# Designing a nanobody against CodY

## The target and its site

CodY is a GTP-sensing transcriptional repressor of Bacillota, and the sequence used here may represent a single domain. The site combines a helical surface with neighboring strands and their connecting loop.

Target sequence: MVQIAFSTLSYSELEAIINIIGALEGNEGLLVASKIADQAGITRSVIVNALRKFESAGLIETRSLGMKGTYIKVLNEYLLEELKKKK

Starting nanobody: QVQLVESGGGLVQAGDSLRLSCAASGLTIGDYLMGWFRQAPGREREFVASIESKGTPAYGTDSVKGRFAISRDNAKNTMYLQMNSLKPEDTAVYYCAAGEPYADGDDYDYWGQGTQVTVSS

Co-folded model of the target and the binder:
Amino acid sequence: MVQIAFSTLSYSELEAIINIIGALEGNEGLLVASKIADQAGITRSVIVNALRKFESAGLIETRSLGMKGTYIKVLNEYLLEELKKKK
Amino acid sequence: QVQLVESGGGLVQAGDSLRLSCAASGLTIGDYLMGWFRQAPGREREFVASIESKGTPAYGTDSVKGRFAISRDNAKNTMYLQMNSLKPEDTAVYYCAAGEPYADGDDYDYWGQGTQVTVSS
Repeated sequence: MVQIAFSTLSYSELEAIINIIGALEGNEGLLVASKIADQAGITRSVIVNALRKFESAGLIETRSLGMKGTYIKVLNEYLLEELKKKK
Repeated sequence: QVQLVESGGGLVQAGDSLRLSCAASGLTIGDYLMGWFRQAPGREREFVASIESKGTPAYGTDSVKGRFAISRDNAKNTMYLQMNSLKPEDTAVYYCAAGEPYADGDDYDYWGQGTQVTVSS
């Protein structure tokens, strides 16, 4: 359940999820973790932990594109709706 | 202590093949984004290939993608780069690197010392 996944996040991990997934156009896109870390003032480990939690919960799927970053696809139809509530 | 040690470099002729190895200690390569980079004299370091924890490879340029293949053996904790149809343009020091999952660019945490590959015409 997407609400349970959100409840496992620290405040900084929630901020990371909002920045990463909230910036997608639609339900998928390219993410550059180093840019999110710099722009939001969030450590790489926080970003990694947040994405691992959501991927292991089946809410997102990722694929490394090497130099360019990470492709992220939202798998859960309610994730974007729940994200709007956390703003 | 994490160490990444490259081997398998050398002097070869155009058209030859080489296989580079990256032996890791102090980390489990299957948990990391593992990558190969190269740097020729006077040039910026260039991404060659990566393999993520799920085993999916990515390649830097089209010319590399058709000729090079990244792989790993988790039991030996070793990553490989098979380089076929080598060209003089492939001459460089080749580095292996290990980064956290979701890494991008050259934002990797651990780097090897490098192994020289020289391709003569």

Numbering runs sequentially along each chain rather than following an antibody scheme. All structures and binding outcomes here are computed predictions, not measurements.

The target's helices present R44, V48, L51, R52 and E55, while its strands and loop present T62 through T70. Every edit is in the binder, and each mutant is built from and compared with the current lead, initially the starting nanobody.

## CDR3 and the edge of CDR2

The first mutant is A58L/Y102M. In CDR2, A58 rests on target L65. In CDR3, Y102 lies against target V48, L51, T62 and T70 and hydrogen bonds to target E55. With these edits, predicted binding weakens sharply. No reliable pose emerges, and the effects of enlarging the alanine and removing the ring cannot be separated.

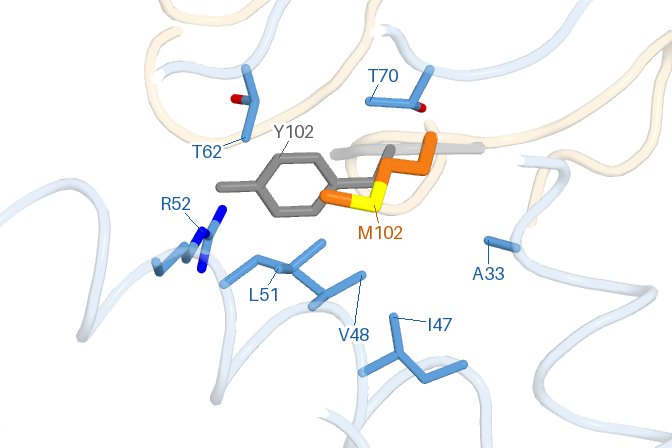
Y102M near target V48, L51, T62 and T70, with the old side chain gray, the new one orange and target residues blue. Each close-up shows one of several predicted models, with close polar atoms joined by dashes; the text goes by what most predictions agree on, which may be fewer bonds.

A58P/P101V replaces the alanine on target L65 and the CDR3 proline that leans on target R52. The computed verdict is a large loss. The model cannot place the binder with confidence. Proline restricts the backbone, so adding one and removing another could distort either loop.

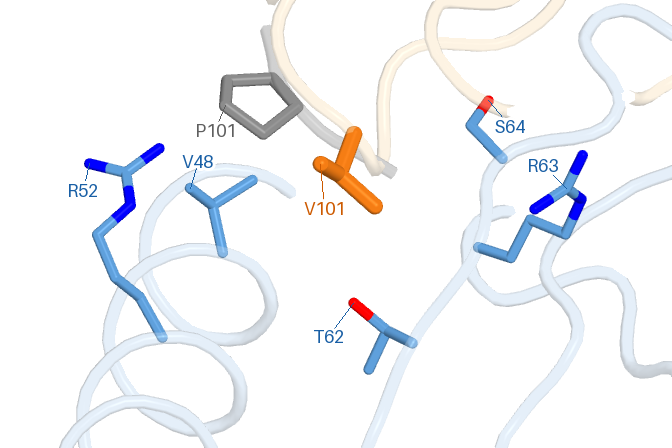
P101V near target V48, R52 and T62.

P101H/G105T changes the same proline along with G105, whose backbone hydrogen bonds to that of target M67. The pair leaves a much weaker predicted binder, with no dependable pose. Glycine permits backbone angles that threonine resists, although losing the proline could matter as much.

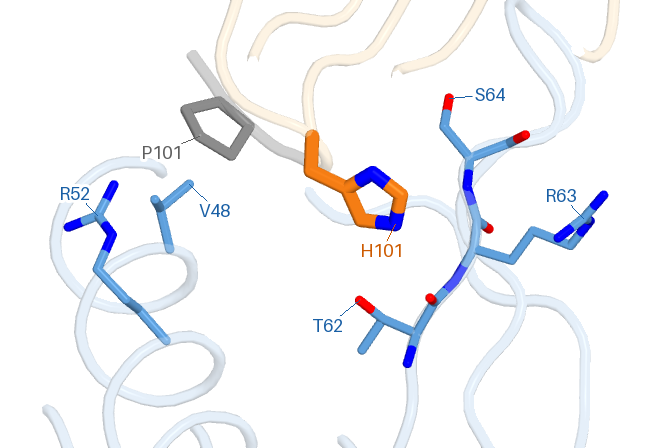
P101H beside target V48, R52 and T62.

Y102K alone exchanges the ring on target V48 and L51 for a flexible, positive chain. With lysine, predicted binding falls steeply and the docking becomes uncertain. Lysine could in principle pair with target E55, but it probably covers the nonpolar patch poorly.

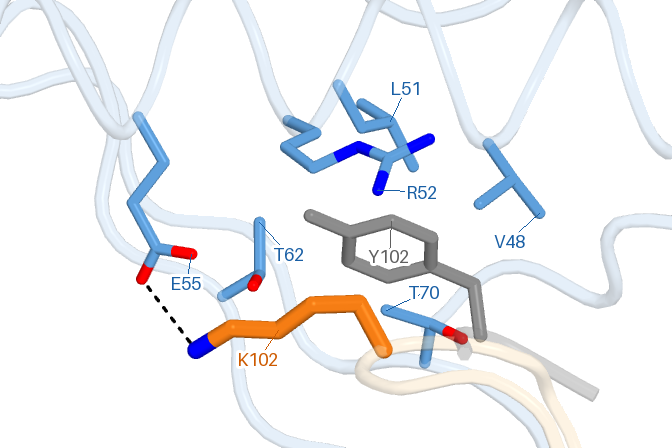
Y102K among target V48, L51, R52 and E55.

Y102V puts a small hydrophobic group on that patch. The modelled result is a large loss, again without a settled pose. Hydrophobicity alone appears insufficient, since valine lacks both the ring's breadth and its reach toward target E55.

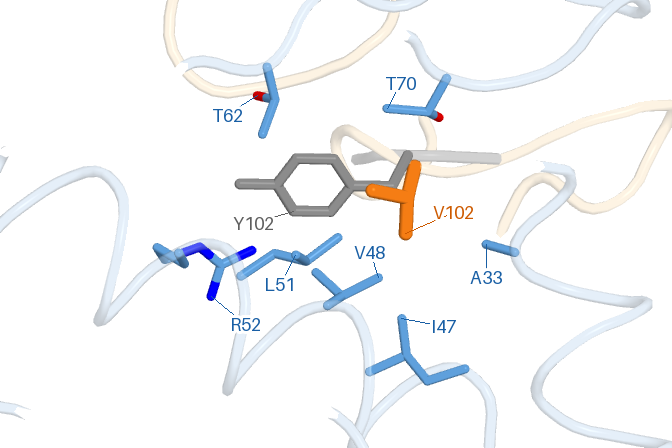
Y102V facing target V48, L51, T62 and T70.

P101N/Y102F replaces the proline on target R52 and removes the hydroxyl of the tyrosine that bonds to target E55. This leaves the binder far weaker in prediction, with no credible pose. The hydroxyl may be important, but the accompanying proline edit prevents a clean test.

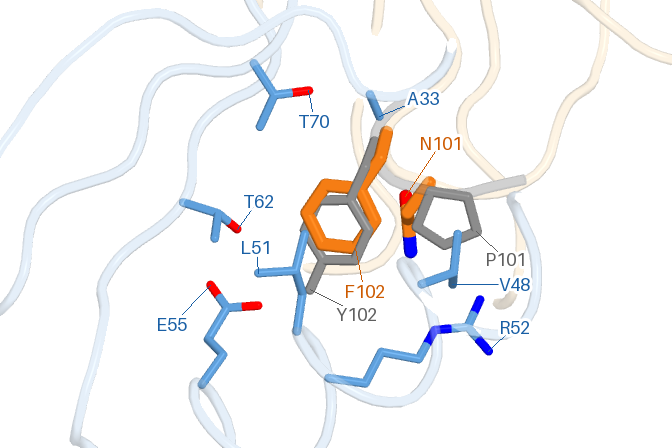
P101N/Y102F near target V48, L51, R52 and E55.

A103V enlarges a CDR3 residue that only grazes target G66, G69 and T70. With valine, predicted binding improves, and this mutant becomes the current lead. V103 brushes target R44, G66 and G69, while binder Y102 gains packing on target R52. Because valine's own contacts are faint, it may help by positioning the tyrosine.

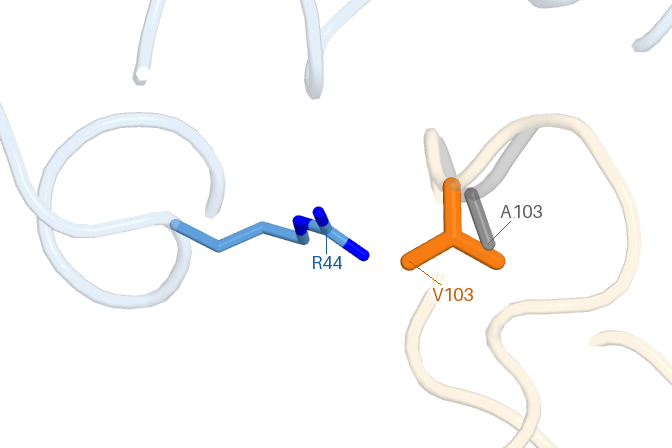
A103V beside target R44.

## CDR2 and the target strand

E52D/S53R edits adjacent CDR2 residues. Binder E52 packs on target S64 and hydrogen bonds to its backbone, whereas S53 has no lasting contact. The computed verdict is a gain, and both edits are carried forward.

The shorter D52 keeps the interactions with target S64, and R53 forms a salt bridge with target E55 despite lying near the positive target R52. Binder D104 adds packing on target S34, while binder K54 loses a hydrogen bond to target T62. The new salt bridge is a plausible source of the gain, though neither edit is tested alone.

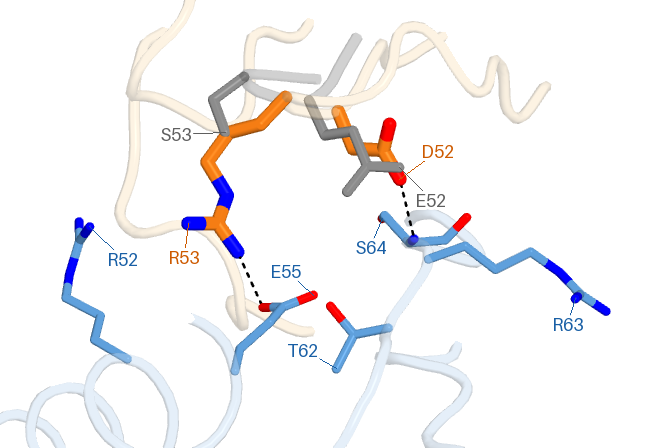
E52D/S53R near target R52, E55 and S64.

K54S/A58V/P101D spans both loops. K54 pairs with target E55 and bonds to the backbone of target T62, A58 touches target L65, and P101 touches target R52. The combination leaves a much weaker predicted binder.

S54 makes no steady contact, V58 stays on target L65, and D101 gains a salt bridge with target R52 and a backbone hydrogen bond to target R44. Binder F47 and E100 lose packing on target G66 and V48, respectively. The new bonds apparently cannot repay the loss of the lysine's contacts, the proline's rigidity, or both.

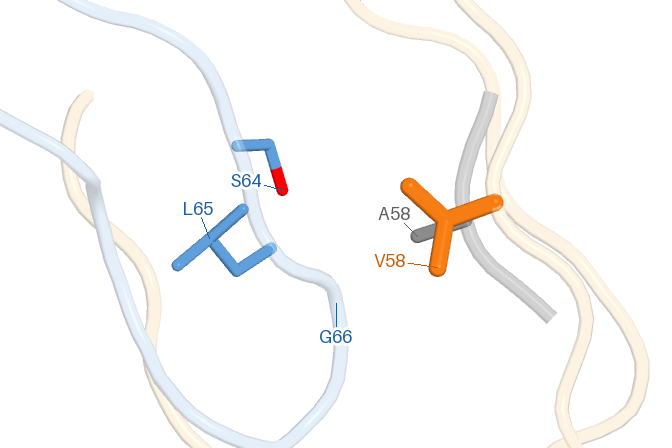
A58V beside target S64, L65 and G66.

## The tip of CDR3 and its surroundings

Y102M/D104R replaces the tyrosine on target V48 and L51 together with D104, which packs on target V32 and S34 and hydrogen bonds to the target's A33 and S34 backbone and S34 side chain. With this pair, predicted binding drops sharply, and no pose is trustworthy. Backbone NH groups suit an acceptor such as carboxylate, making arginine an unlikely substitute, but losing the tyrosine could suffice.

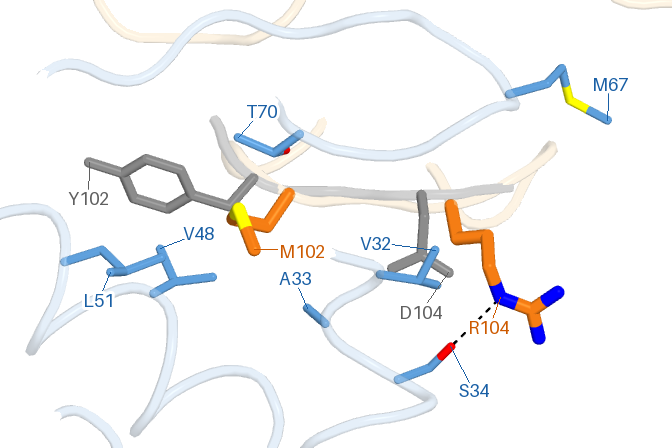
Y102M/D104R near target A33, S34, V48 and L51.

D104E/D106E lengthens the acid at target A33 and S34 and another that skims target M67. The modelled result is a loss. E104 retains the hydrogen bonds and packs on target V32, A33 and G69, while E106 still hardly reaches target M67. These contacts do not explain the decline.

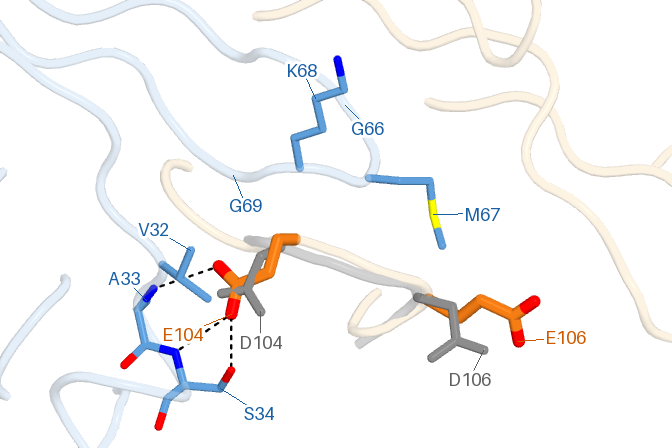
D104E/D106E near target A33, S34 and M67.

K54N/P101W removes the lysine paired with target E55 and puts a bulky ring in place of the proline on target R52. It leaves the binder far weaker in prediction, with its placement unresolved. Lost charge, crowding or a loosened loop could each contribute.

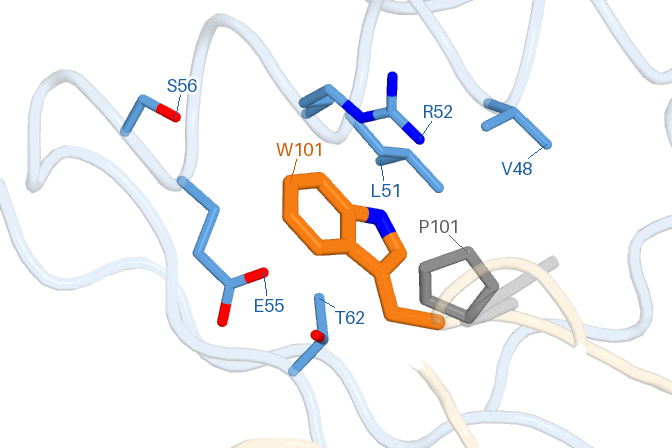
P101W near target V48, R52 and E55.

A58S/D104Y makes the contact with target L65 polar and replaces the acid at target A33 and S34 with an aromatic ring. With these edits, expected binding weakens greatly, and no convincing pose remains. Tyrosine is unlikely to reproduce the carboxylate's hydrogen bonds, and serine is a poor match for leucine.

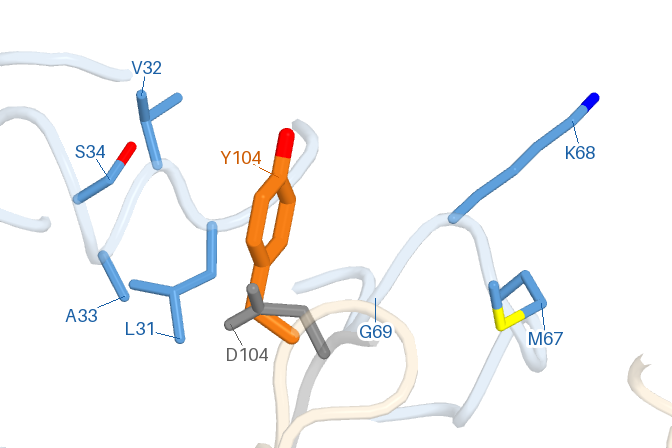
D104Y near target V32, A33 and S34.

A58I/G105P/D106S alters the alanine on target L65, the glycine bonded to target M67, and the aspartate that skims that methionine. The computed verdict is a large loss, without a reliable pose. Proline has no backbone NH and little freedom, which could disrupt the pairing with target M67, though the other edits may share responsibility.

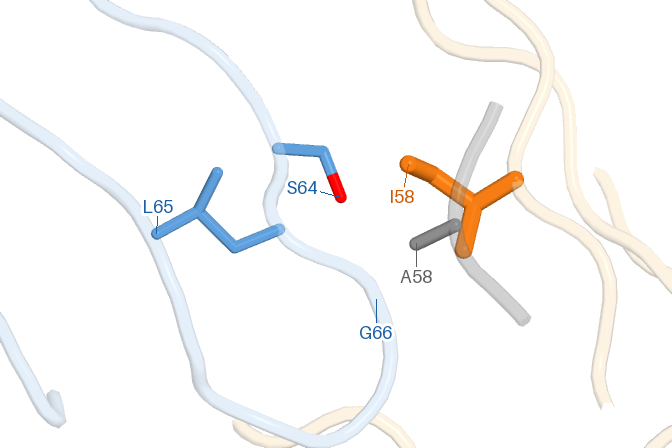
A58I beside target S64, L65 and G66.

## Around target R44 and L65

A58V/E100D enlarges the residue on target L65 and shortens a CDR3 acid that packs on target V48 and forms a salt bridge with target R52. The pair leaves a stronger predicted binder and becomes the current lead.

V58 covers target L65 and G66, while binder F47 gives up its contact with the latter. D100 stays on target V48 but switches its salt bridge to target R44. Binder L33, F37 and R53 gain contacts with target S64, M67 and T62, respectively. Closer packing or the redirected charge may explain the gain. It also suggests that A58V was not the main liability in K54S/A58V/P101D.

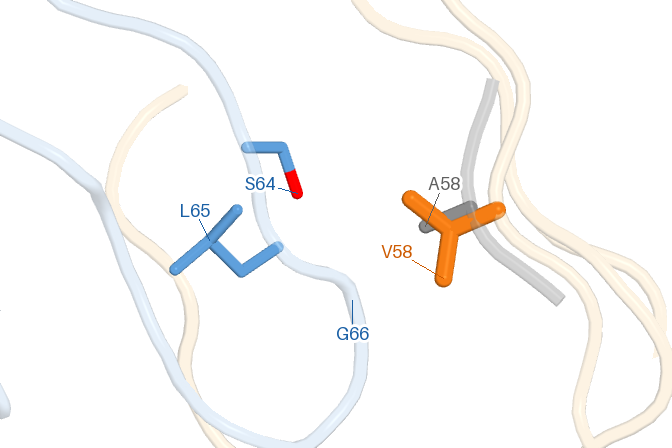
A58V against target L65 and G66.

V103R/D106L replaces the valine that brushes target R44 and the nearby loop, along with the aspartate that grazes target M67. With these edits, predicted binding weakens greatly, and the pose is indeterminate. The pair adds a positive charge and removes a negative one, which together may suit the surface around target R44 poorly.

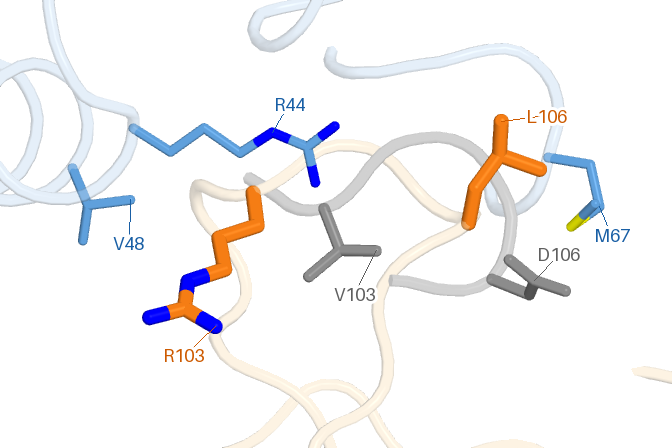
V103R/D106L near target R44, V48 and M67.

P57I/V103R/D104E changes a CDR2 proline with no steady contact, the valine near target R44, and the acid bonded to target A33 and S34. The modelled result is a gain, and all of these edits enter the current lead.

I57 stays clear of the target, and R103 packs on target R44 despite their like charges. E104 preserves its hydrogen bonds and adds a salt bridge to target R44. Binder Y102 gains hydrogen bonds with target L51 and T70, although the recent contacts of binder L33, F37 and R53 disappear.

The longer acid may offset repulsion between the arginines, which would help explain why V103R and D104E fared poorly with other partners. Those mutants also changed D106, however, and P57I may contribute indirectly here.

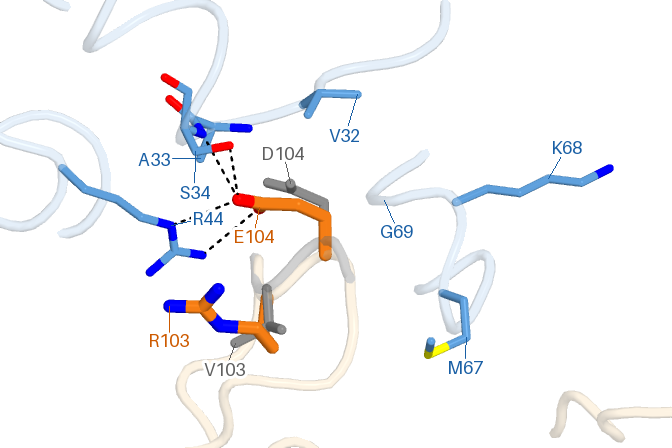
V103R/D104E near target A33, S34 and R44.

## CDR1 and the flanks of CDR2

T56D/Y102H changes the CDR2 threonine on target R63 and the tyrosine, which now packs on target V48, L51, R52 and T62 and bonds to target E55. The pair leaves a far weaker predicted binder, with no secure pose. Aspartate might attract target R63, but histidine probably cannot fill the tyrosine's place.

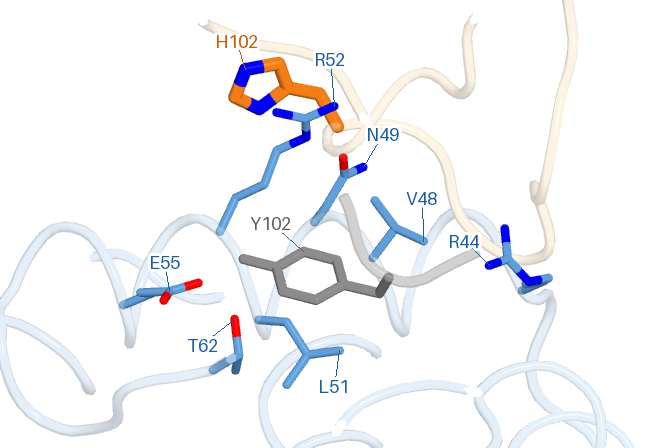
Y102H, laid onto the earlier design's pose, near target V48, L51, R52 and E55.

L33I/S50D edits binder L33 in CDR1, which lightly touches target S64, and S50 in CDR2, which grazes target S64 and G66. With these edits, predicted binding falls steeply.

I33 packs on target S64 and D50 hydrogen bonds to it, but binder D100 loses its salt bridge to target R44 and P101 leaves target R52. The added contacts may come at the price of shifting CDR3 or partly burying a charge.

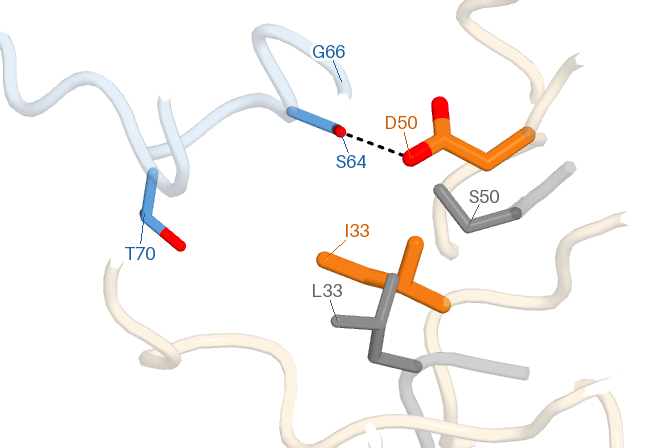
L33I/S50D near target S64, G66 and T70.

## The assembled interface

The best design is the P57I/V103R/D104E mutant, which differs from the start by E52D/S53R/P57I/A58V/E100D/A103R/D104E. It is predicted to bind far better than the starting nanobody, with a confidently modelled interface.

Final sequence: QVQLVESGGGLVQAGDSLRLSCAASGLTIGDYLMGWFRQAPGREREFVASIDRKGTIVYGTDSVKGRFAISRDNAKNTMYLQMNSLKPEDTAVYYCAAGDPYREGDDYDYWGQGTQVTVSS

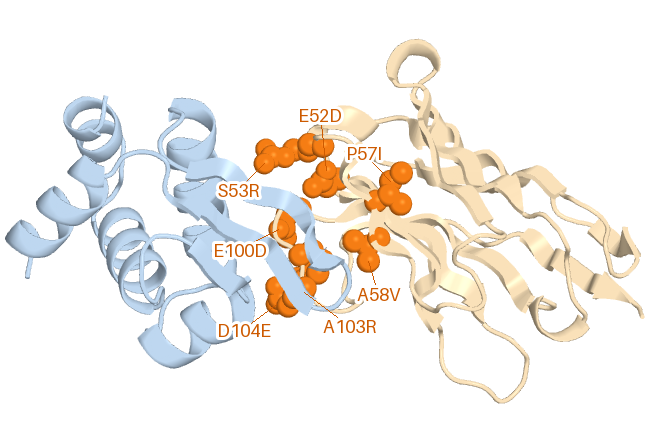
The final complex, with the target pale blue, the binder pale orange and side chains that differ from the start as orange spheres.

## What CodY wants from a binder

The predictions favor tyrosine at binder position 102, covering target V48 and L51 while bonding to target E55. They favor keeping P101 and G105, which probably shape that loop, although neither was edited alone. Position 104 suits an acid that bonds to target A33 and S34. Glutamate there can also join binder D100 in pairing with target R44, and arginine at 103 is favored only in that company.

In CDR2, the predictions favor an acid at 52 for target S64, positive side chains at 53 and 54 for target E55, and a compact hydrophobic residue at 58 for target L65 and G66. Binder F47 and D106 flank target M67, and T56 rests on target R63.

The predictions argue against replacing Y102, removing the acid at 104, or altering the proline and glycine around them. They also caution against adding peripheral contacts at the expense of those CDR3 already makes.